Mutational analysis of a nanobody designed against a DUF2524 protein

The target is a DUF2524 domain-containing protein from Bacillaceae.

Target sequence: MKKGNNISSMQDQNQLAQAQQSILHLQHAIHQAQSHPNEEIMQQIKHSLERAKKSLAQAESVTDDDNALDLVRRELAQQEETYQEISDRGI

Starting nanobody, numbered sequentially rather than by an antibody scheme: QWQLVESGGGLVQAGGSLRLSCTASGFAVSEFLVGWYRQTAGNEREWVAFIFPLGLLTYADSVKGRFTISRDNAKNTVYLQMNSLKPEDTAVYYCAANEVGSSETSWGQGTPVTVSS

This is the structural model for those sequences.
């Protein structure tokens, strides 16, 4: 049974917005690594990636909108791909 | 204090269009989850559409393809373009905003929309 007509929908949308915000923070850390790669930045990326994955999992547990979830999942996948490219080049 | 002011409601024939505006003061609409709810007499408010800080748009199934939410950051305003209006769209429309990570919601006063058959 789907929810879709009350205040709880605002809180569900807020969970998805929090996931996007975590992905933005991850994107920032990855951009720093592209400019000045070092062990500290790569560790920040690993930590930020774990936070983004957990935040998305939380949003998946409460959000009914499959299209919105798919978009956010693709956003995270894009960042993870960029991270993998940096990691494959060796630091 | 955060404030939201809706405008643009009115009486329209079925099949017509209206554009609702929600202008914020006290915060930037680009940094909040902002959206629209509607309420008919005797019922709970139902969500309609949201725009996210990063630009993601979400819509209730009942309005997909007919309603479009958008944002003008320079005017600090969120819009709801309502096309192909039906009598069942008749409601008081409320703007709502929520800071990301917050449980506190700010509400506008509402703008009534009547769609006549």

All structures and binding changes here are computed predictions, not laboratory measurements.

Trial 1, F50W+F52M in the binder's CDR2, is computed to be strongly unfavorable. In the parent sequence, F50 rests against target M10 and Q13, and F52 covers target Q13, L16 and A17. The variant has no reliable pose. Extra bulk at 50 or loss of the ring at 52 could be responsible.

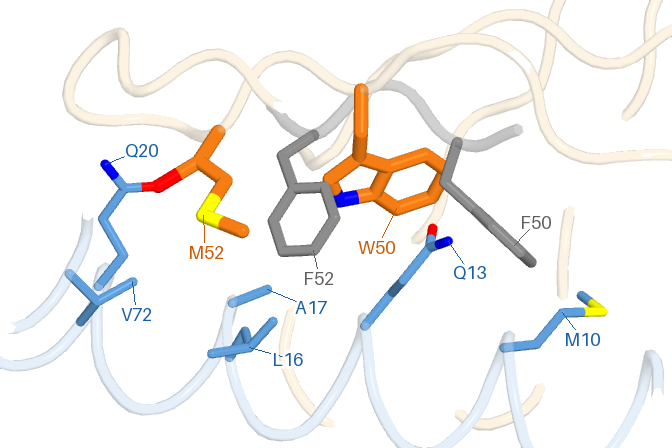
F50W+F52M near target M10, Q13, L16 and A17, with old side chains gray, new ones orange and target residues blue. These views use one predicted model apiece and draw its polar contacts as dashes; the text follows the consensus of the predictions, so the two can differ.

In trial 2, S102Y+S103Q in CDR3 is computed to be neutral and is not kept. The backbone hydrogen bond from S103 to target Q11 disappears, and neither larger side chain makes substantial contact. Binder E31 and F32 gain contacts with target Q21 while binder Y37 loses target N6, changes that may offset each other.

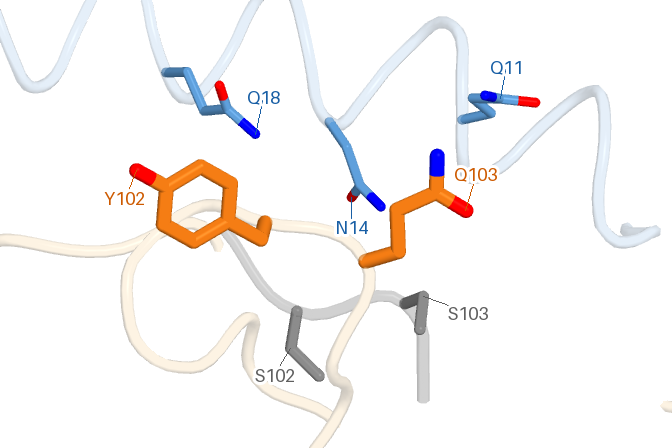
S102Y+S103Q with target Q11, N14 and Q18.

Trial 3 combines Y59R+G101Y, and the computed effect is unfavorable. Y59 only grazes target D65, whereas the G101 backbone hydrogen-bonds to target N14. Tyrosine may disturb a loop shape that glycine permits, but the variant's placement is uncertain and neither mutation is tested alone.

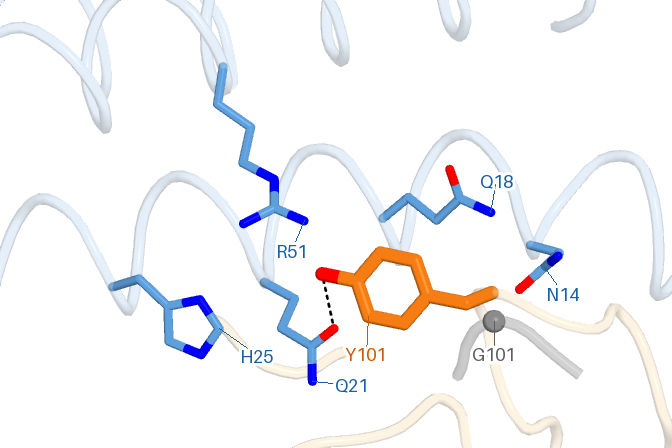
G101Y with target N14, Q18, Q21 and H25.

F52I, in trial 4, is computed to be highly unfavorable. It removes the ring lying across target Q13, L16 and A17, and no dependable complex emerges. A shorter, β-branched side chain probably fits this helical surface poorly despite being hydrophobic.

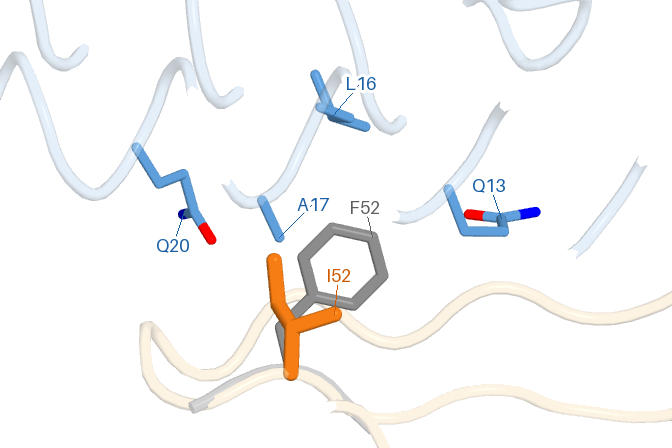
F52I laid onto the parent pose, beside target Q13, L16, A17 and Q20.

Trial 5, F52H, is computed to be favorable and becomes the parent sequence. Histidine preserves the packing against target Q13, L16 and A17 and adds a hydrogen bond to Q13. The contrast with isoleucine suggests that this site suits a flat ring, especially one with nitrogens that can pair with a glutamine amide.

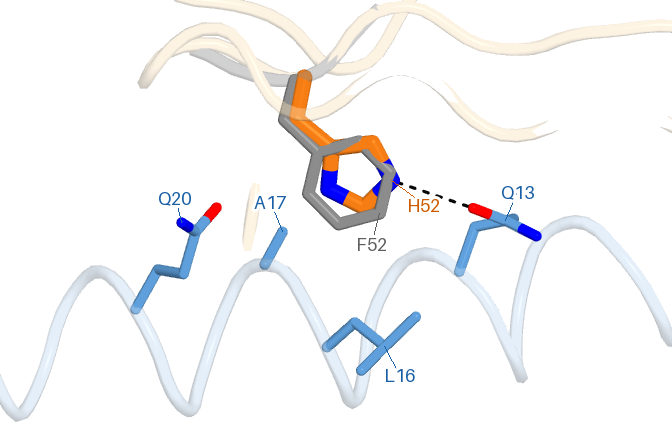
F52H with target Q13, L16, A17 and Q20.

For trial 6, L54I+S102A, the computed result is unfavorable. I54 retains leucine's contacts with target Q20 and L24, and A102 retains the backbone hydrogen bond that serine now makes to target N14. Binder N98, however, loses its own hydrogen bond to that asparagine. This may explain the decline, though it cannot be assigned to either mutation.

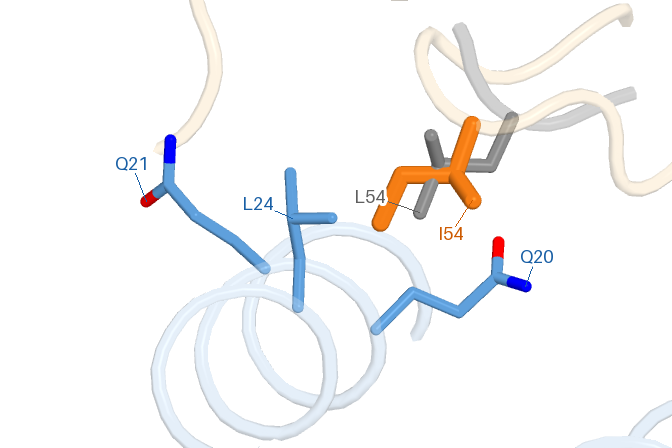
L54I with target Q20, Q21 and L24.

Trial 7 introduces S103P+T105K in CDR3 and is computed to be strongly unfavorable. S103 lightly touches target Q11, and T105 brushes target M10 and Q11. Such marginal contacts do not explain why the variant lacks a reliable pose, although proline could distort the loop.

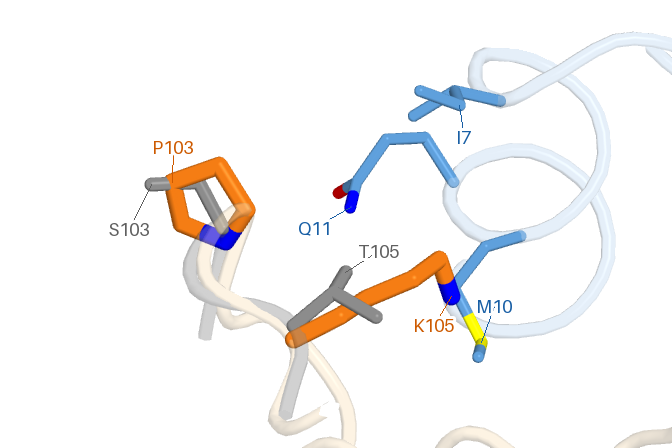
S103P+T105K laid onto the parent pose, near target I7, M10 and Q11.

T58H+A96L, in trial 8, is also computed to be very unfavorable. T58 packs against and hydrogen-bonds to target Q13, while A96 just reaches target M10. Both replacements are larger and may crowd the interface, but the variant's geometry is too uncertain to confirm this.

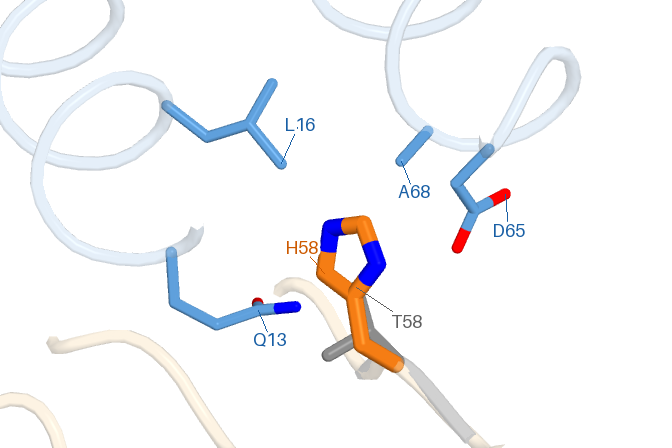
T58H laid onto the parent pose, near target Q13, L16, D65 and A68.

In trial 9, the CDR1 mutation L33T is computed to be strongly unfavorable. Leucine sits against target M10, Q13 and N14, and with threonine the binder has no well-defined placement. The shorter, more polar side chain likely cannot fill the same space beside the methionine.

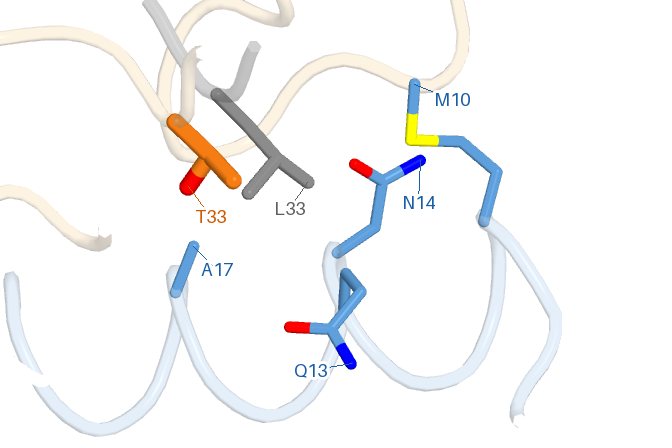
L33T with target M10, Q13, N14 and A17.

Trial 10, H52I+V100P, has a highly unfavorable computed effect. It removes both the histidine that bonds to target Q13 and the valine that covers target A17, Q18 and Q21, leaving no trustworthy pose. Isoleucine at 52 is already damaging alone in trial 4, so the effect of proline remains unresolved.

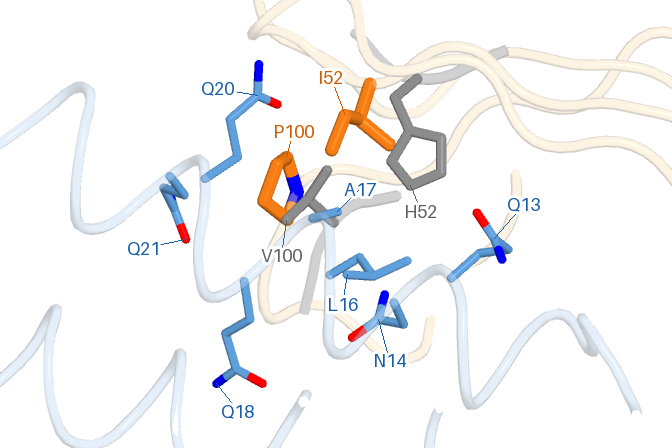
H52I+V100P with target Q13, L16, A17, Q18 and Q21.

V34T+E99D, in trial 11, is computed to be favorable, and both mutations join F52H in the parent sequence. Neither new residue contacts the target consistently, and the E99 backbone hydrogen bond to target N14 is lost. The binder shifts: its E31 backbone bonds to target Q21, its L33 trades target M10 for A17, and its W47 meets M10. Binder Y37 loses a hydrogen bond to target M10, and binder F50 leaves target Q13. The benefit seems indirect, perhaps arising from loop shape, and either mutation could supply it.

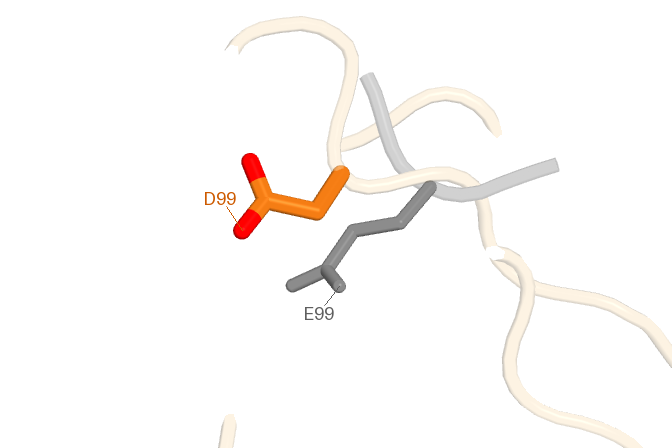
E99D, with no target residue close enough to be drawn.

Trial 12, E31R+P53T, is computed to be strongly unfavorable. In the parent sequence, the E31 backbone bonds to target Q21, and P53 lies against target A17 and Q20. Neither replacement holds a contact, the binder moves, and its H52 loses a hydrogen bond to target Q20. Proline's rigidity may help position CDR2, although the charge reversal at 31 could also matter.

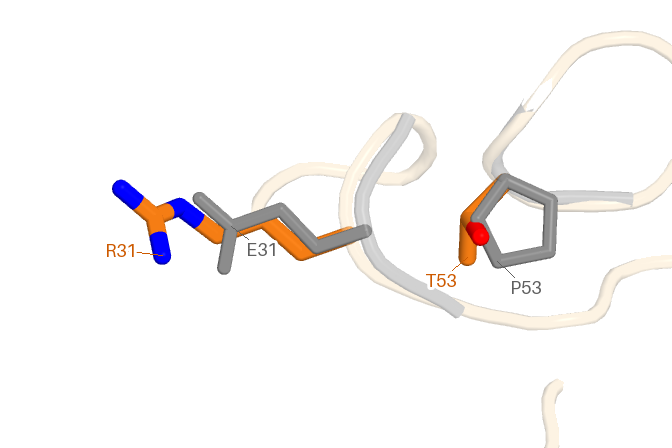
E31R+P53T, with the old binder laid onto the new pose and no target residue near enough to draw.

In trial 13, L54K is computed to be very unfavorable. L54 now nestles among target Q20, I23, L24, L71 and E75, with its backbone hydrogen-bonded to Q20. Lysine forms a salt bridge with target E75 and still touches Q20, but gives up the hydrogen bond and the hydrophobic contacts as the pose shifts. The charge pair apparently cannot make up for them.

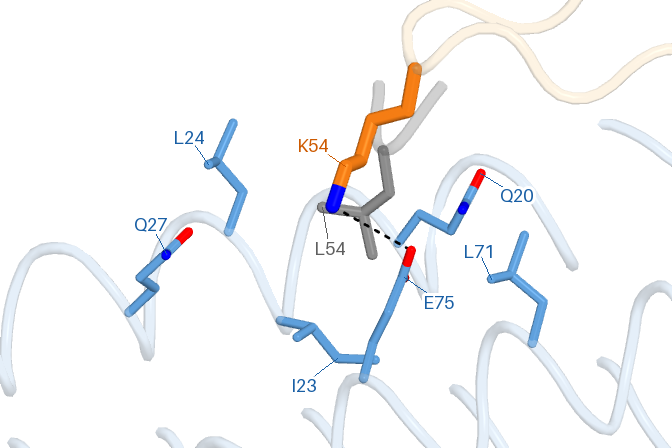
L54K with target Q20, I23, L24, L71 and E75.

S103D, in trial 14, leaves computed binding essentially unchanged and is not retained. Neither serine nor aspartate has a stable target contact here, which is consistent with the neutral result.

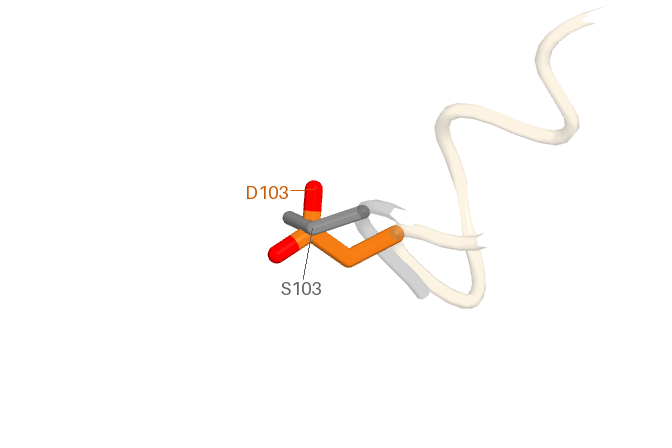
S103D, with no target residue close enough to be drawn.

Trial 15, L54D, is computed to be highly unfavorable. It removes the leucine from target I23, L24 and L71, and no reliable pose remains. Aspartate would be costly to bury there and might repel target E75. Since both charges do poorly, lost nonpolar packing is the likelier shared cause.

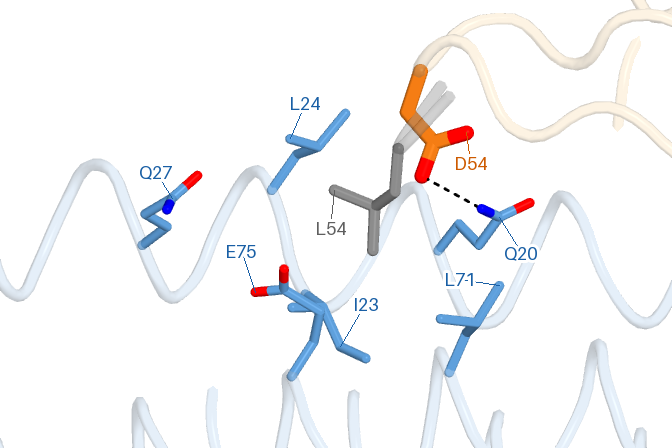
L54D with target Q20, I23, L24, L71 and E75.

For S103D+E104D, in trial 16, the computed effect is neutral, and the parent sequence stands. Neither position engages the target steadily before or after, and E104D shortens a side chain without altering its charge.

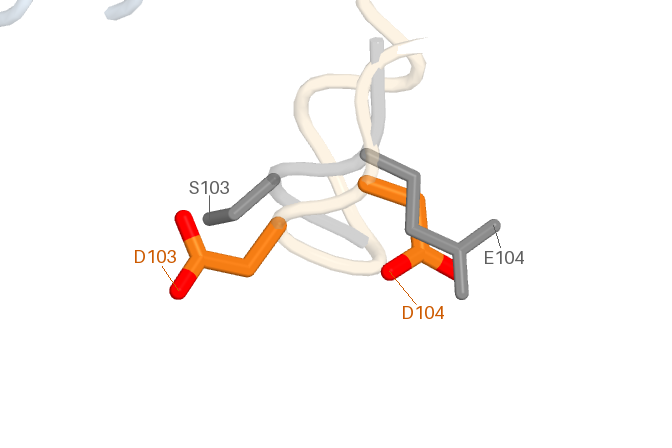
S103D+E104D, with no target residue near enough to draw.

Trial 17, F32N+S103D, is computed to be favorable, and both mutations are carried forward. N32, like phenylalanine, only skims target Q21, but D103 now packs against target Q11 and N14. Binder E31 gains a hydrogen bond to target H25, while binder L33 regains its packing and Y37 its hydrogen bond at target M10. In exchange, binder L33 and V100 stop packing against target N14, and binder W47 leaves M10. Because S103D alone is neutral, the gain appears to require F32N, either by itself or together with the aspartate.

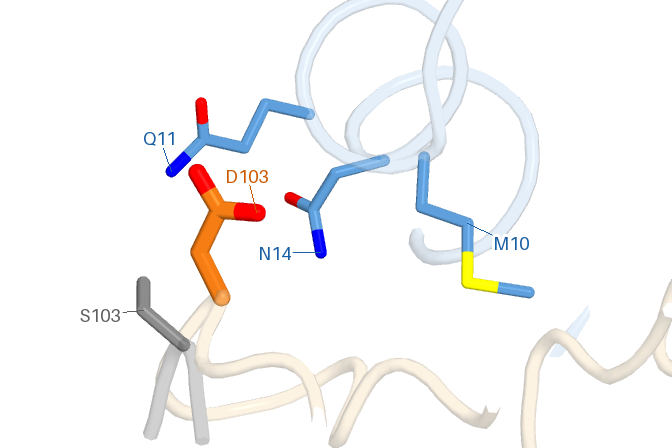
S103D with target M10, Q11 and N14.

In trial 18, L54Q+V100W is computed to be strongly unfavorable. L54 contacts target Q20, I23, L24 and E75, while V100 covers target A17, Q18 and Q21 and bonds through its backbone to target N14 and Q18. The variant cannot be placed with confidence. Glutamine may be too polar or tryptophan too large, and the trial does not separate the two.

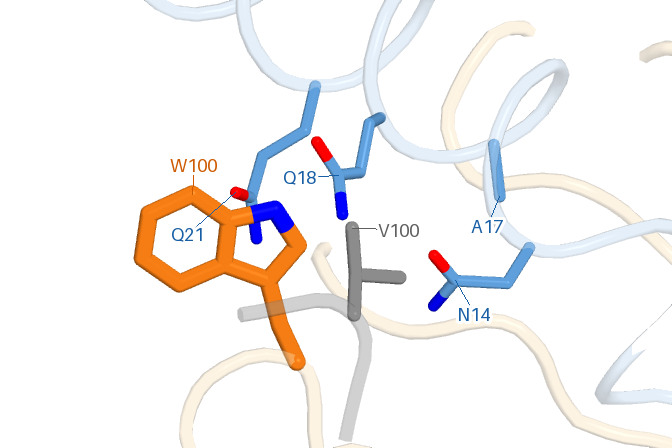
V100W laid onto the parent pose, beside target N14, A17, Q18 and Q21.

The best design is that of trial 17, which carries F32N+V34T+F52H+E99D+S103D. It is computed to be far more favorable than the starting nanobody, and its interface is predicted with confidence.

Final sequence: QWQLVESGGGLVQAGGSLRLSCTASGFAVSENLTGWYRQTAGNEREWVAFIHPLGLLTYADSVKGRFTISRDNAKNTVYLQMNSLKPEDTAVYYCAANDVGSDETSWGQGTPVTVSS

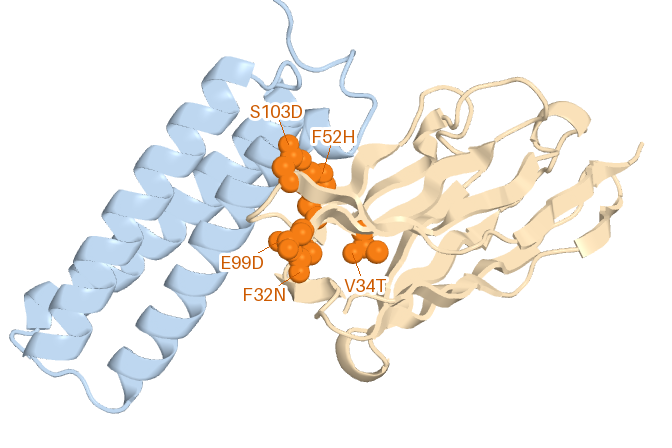
The final complex, with the target pale blue, the binder pale orange and side chains that differ from the start as orange spheres.

The predictions favor a binder that covers the nonpolar patches of the target helix from M10 to H25 while hydrogen-bonding to its glutamines and asparagine. The clearest preferences are leucine at binder position 33 beside target M10, a flat, hydrogen-bonding histidine at 52 against target Q13 and Q20, and leucine at 54 against target I23 and L24. Binder Y37, W47 and F50 add aromatic contacts along target I7 to M10, binder P53, L56 and V100 supply compact nonpolar packing, and binder E31, T58 and N98 provide hydrogen bonds, though none of these is tested alone. Mutations at the edge of the interface can also help, as the pairs V34T+E99D and F32N+S103D suggest.

The predictions disfavor threonine at binder position 33, isoleucine at 52 and either charge at 54, even when a salt bridge forms. On the weaker evidence of paired mutations, they also argue against added bulk at 50, 58, 96, 100 or 101, new prolines in CDR3, and replacing E31 and P53.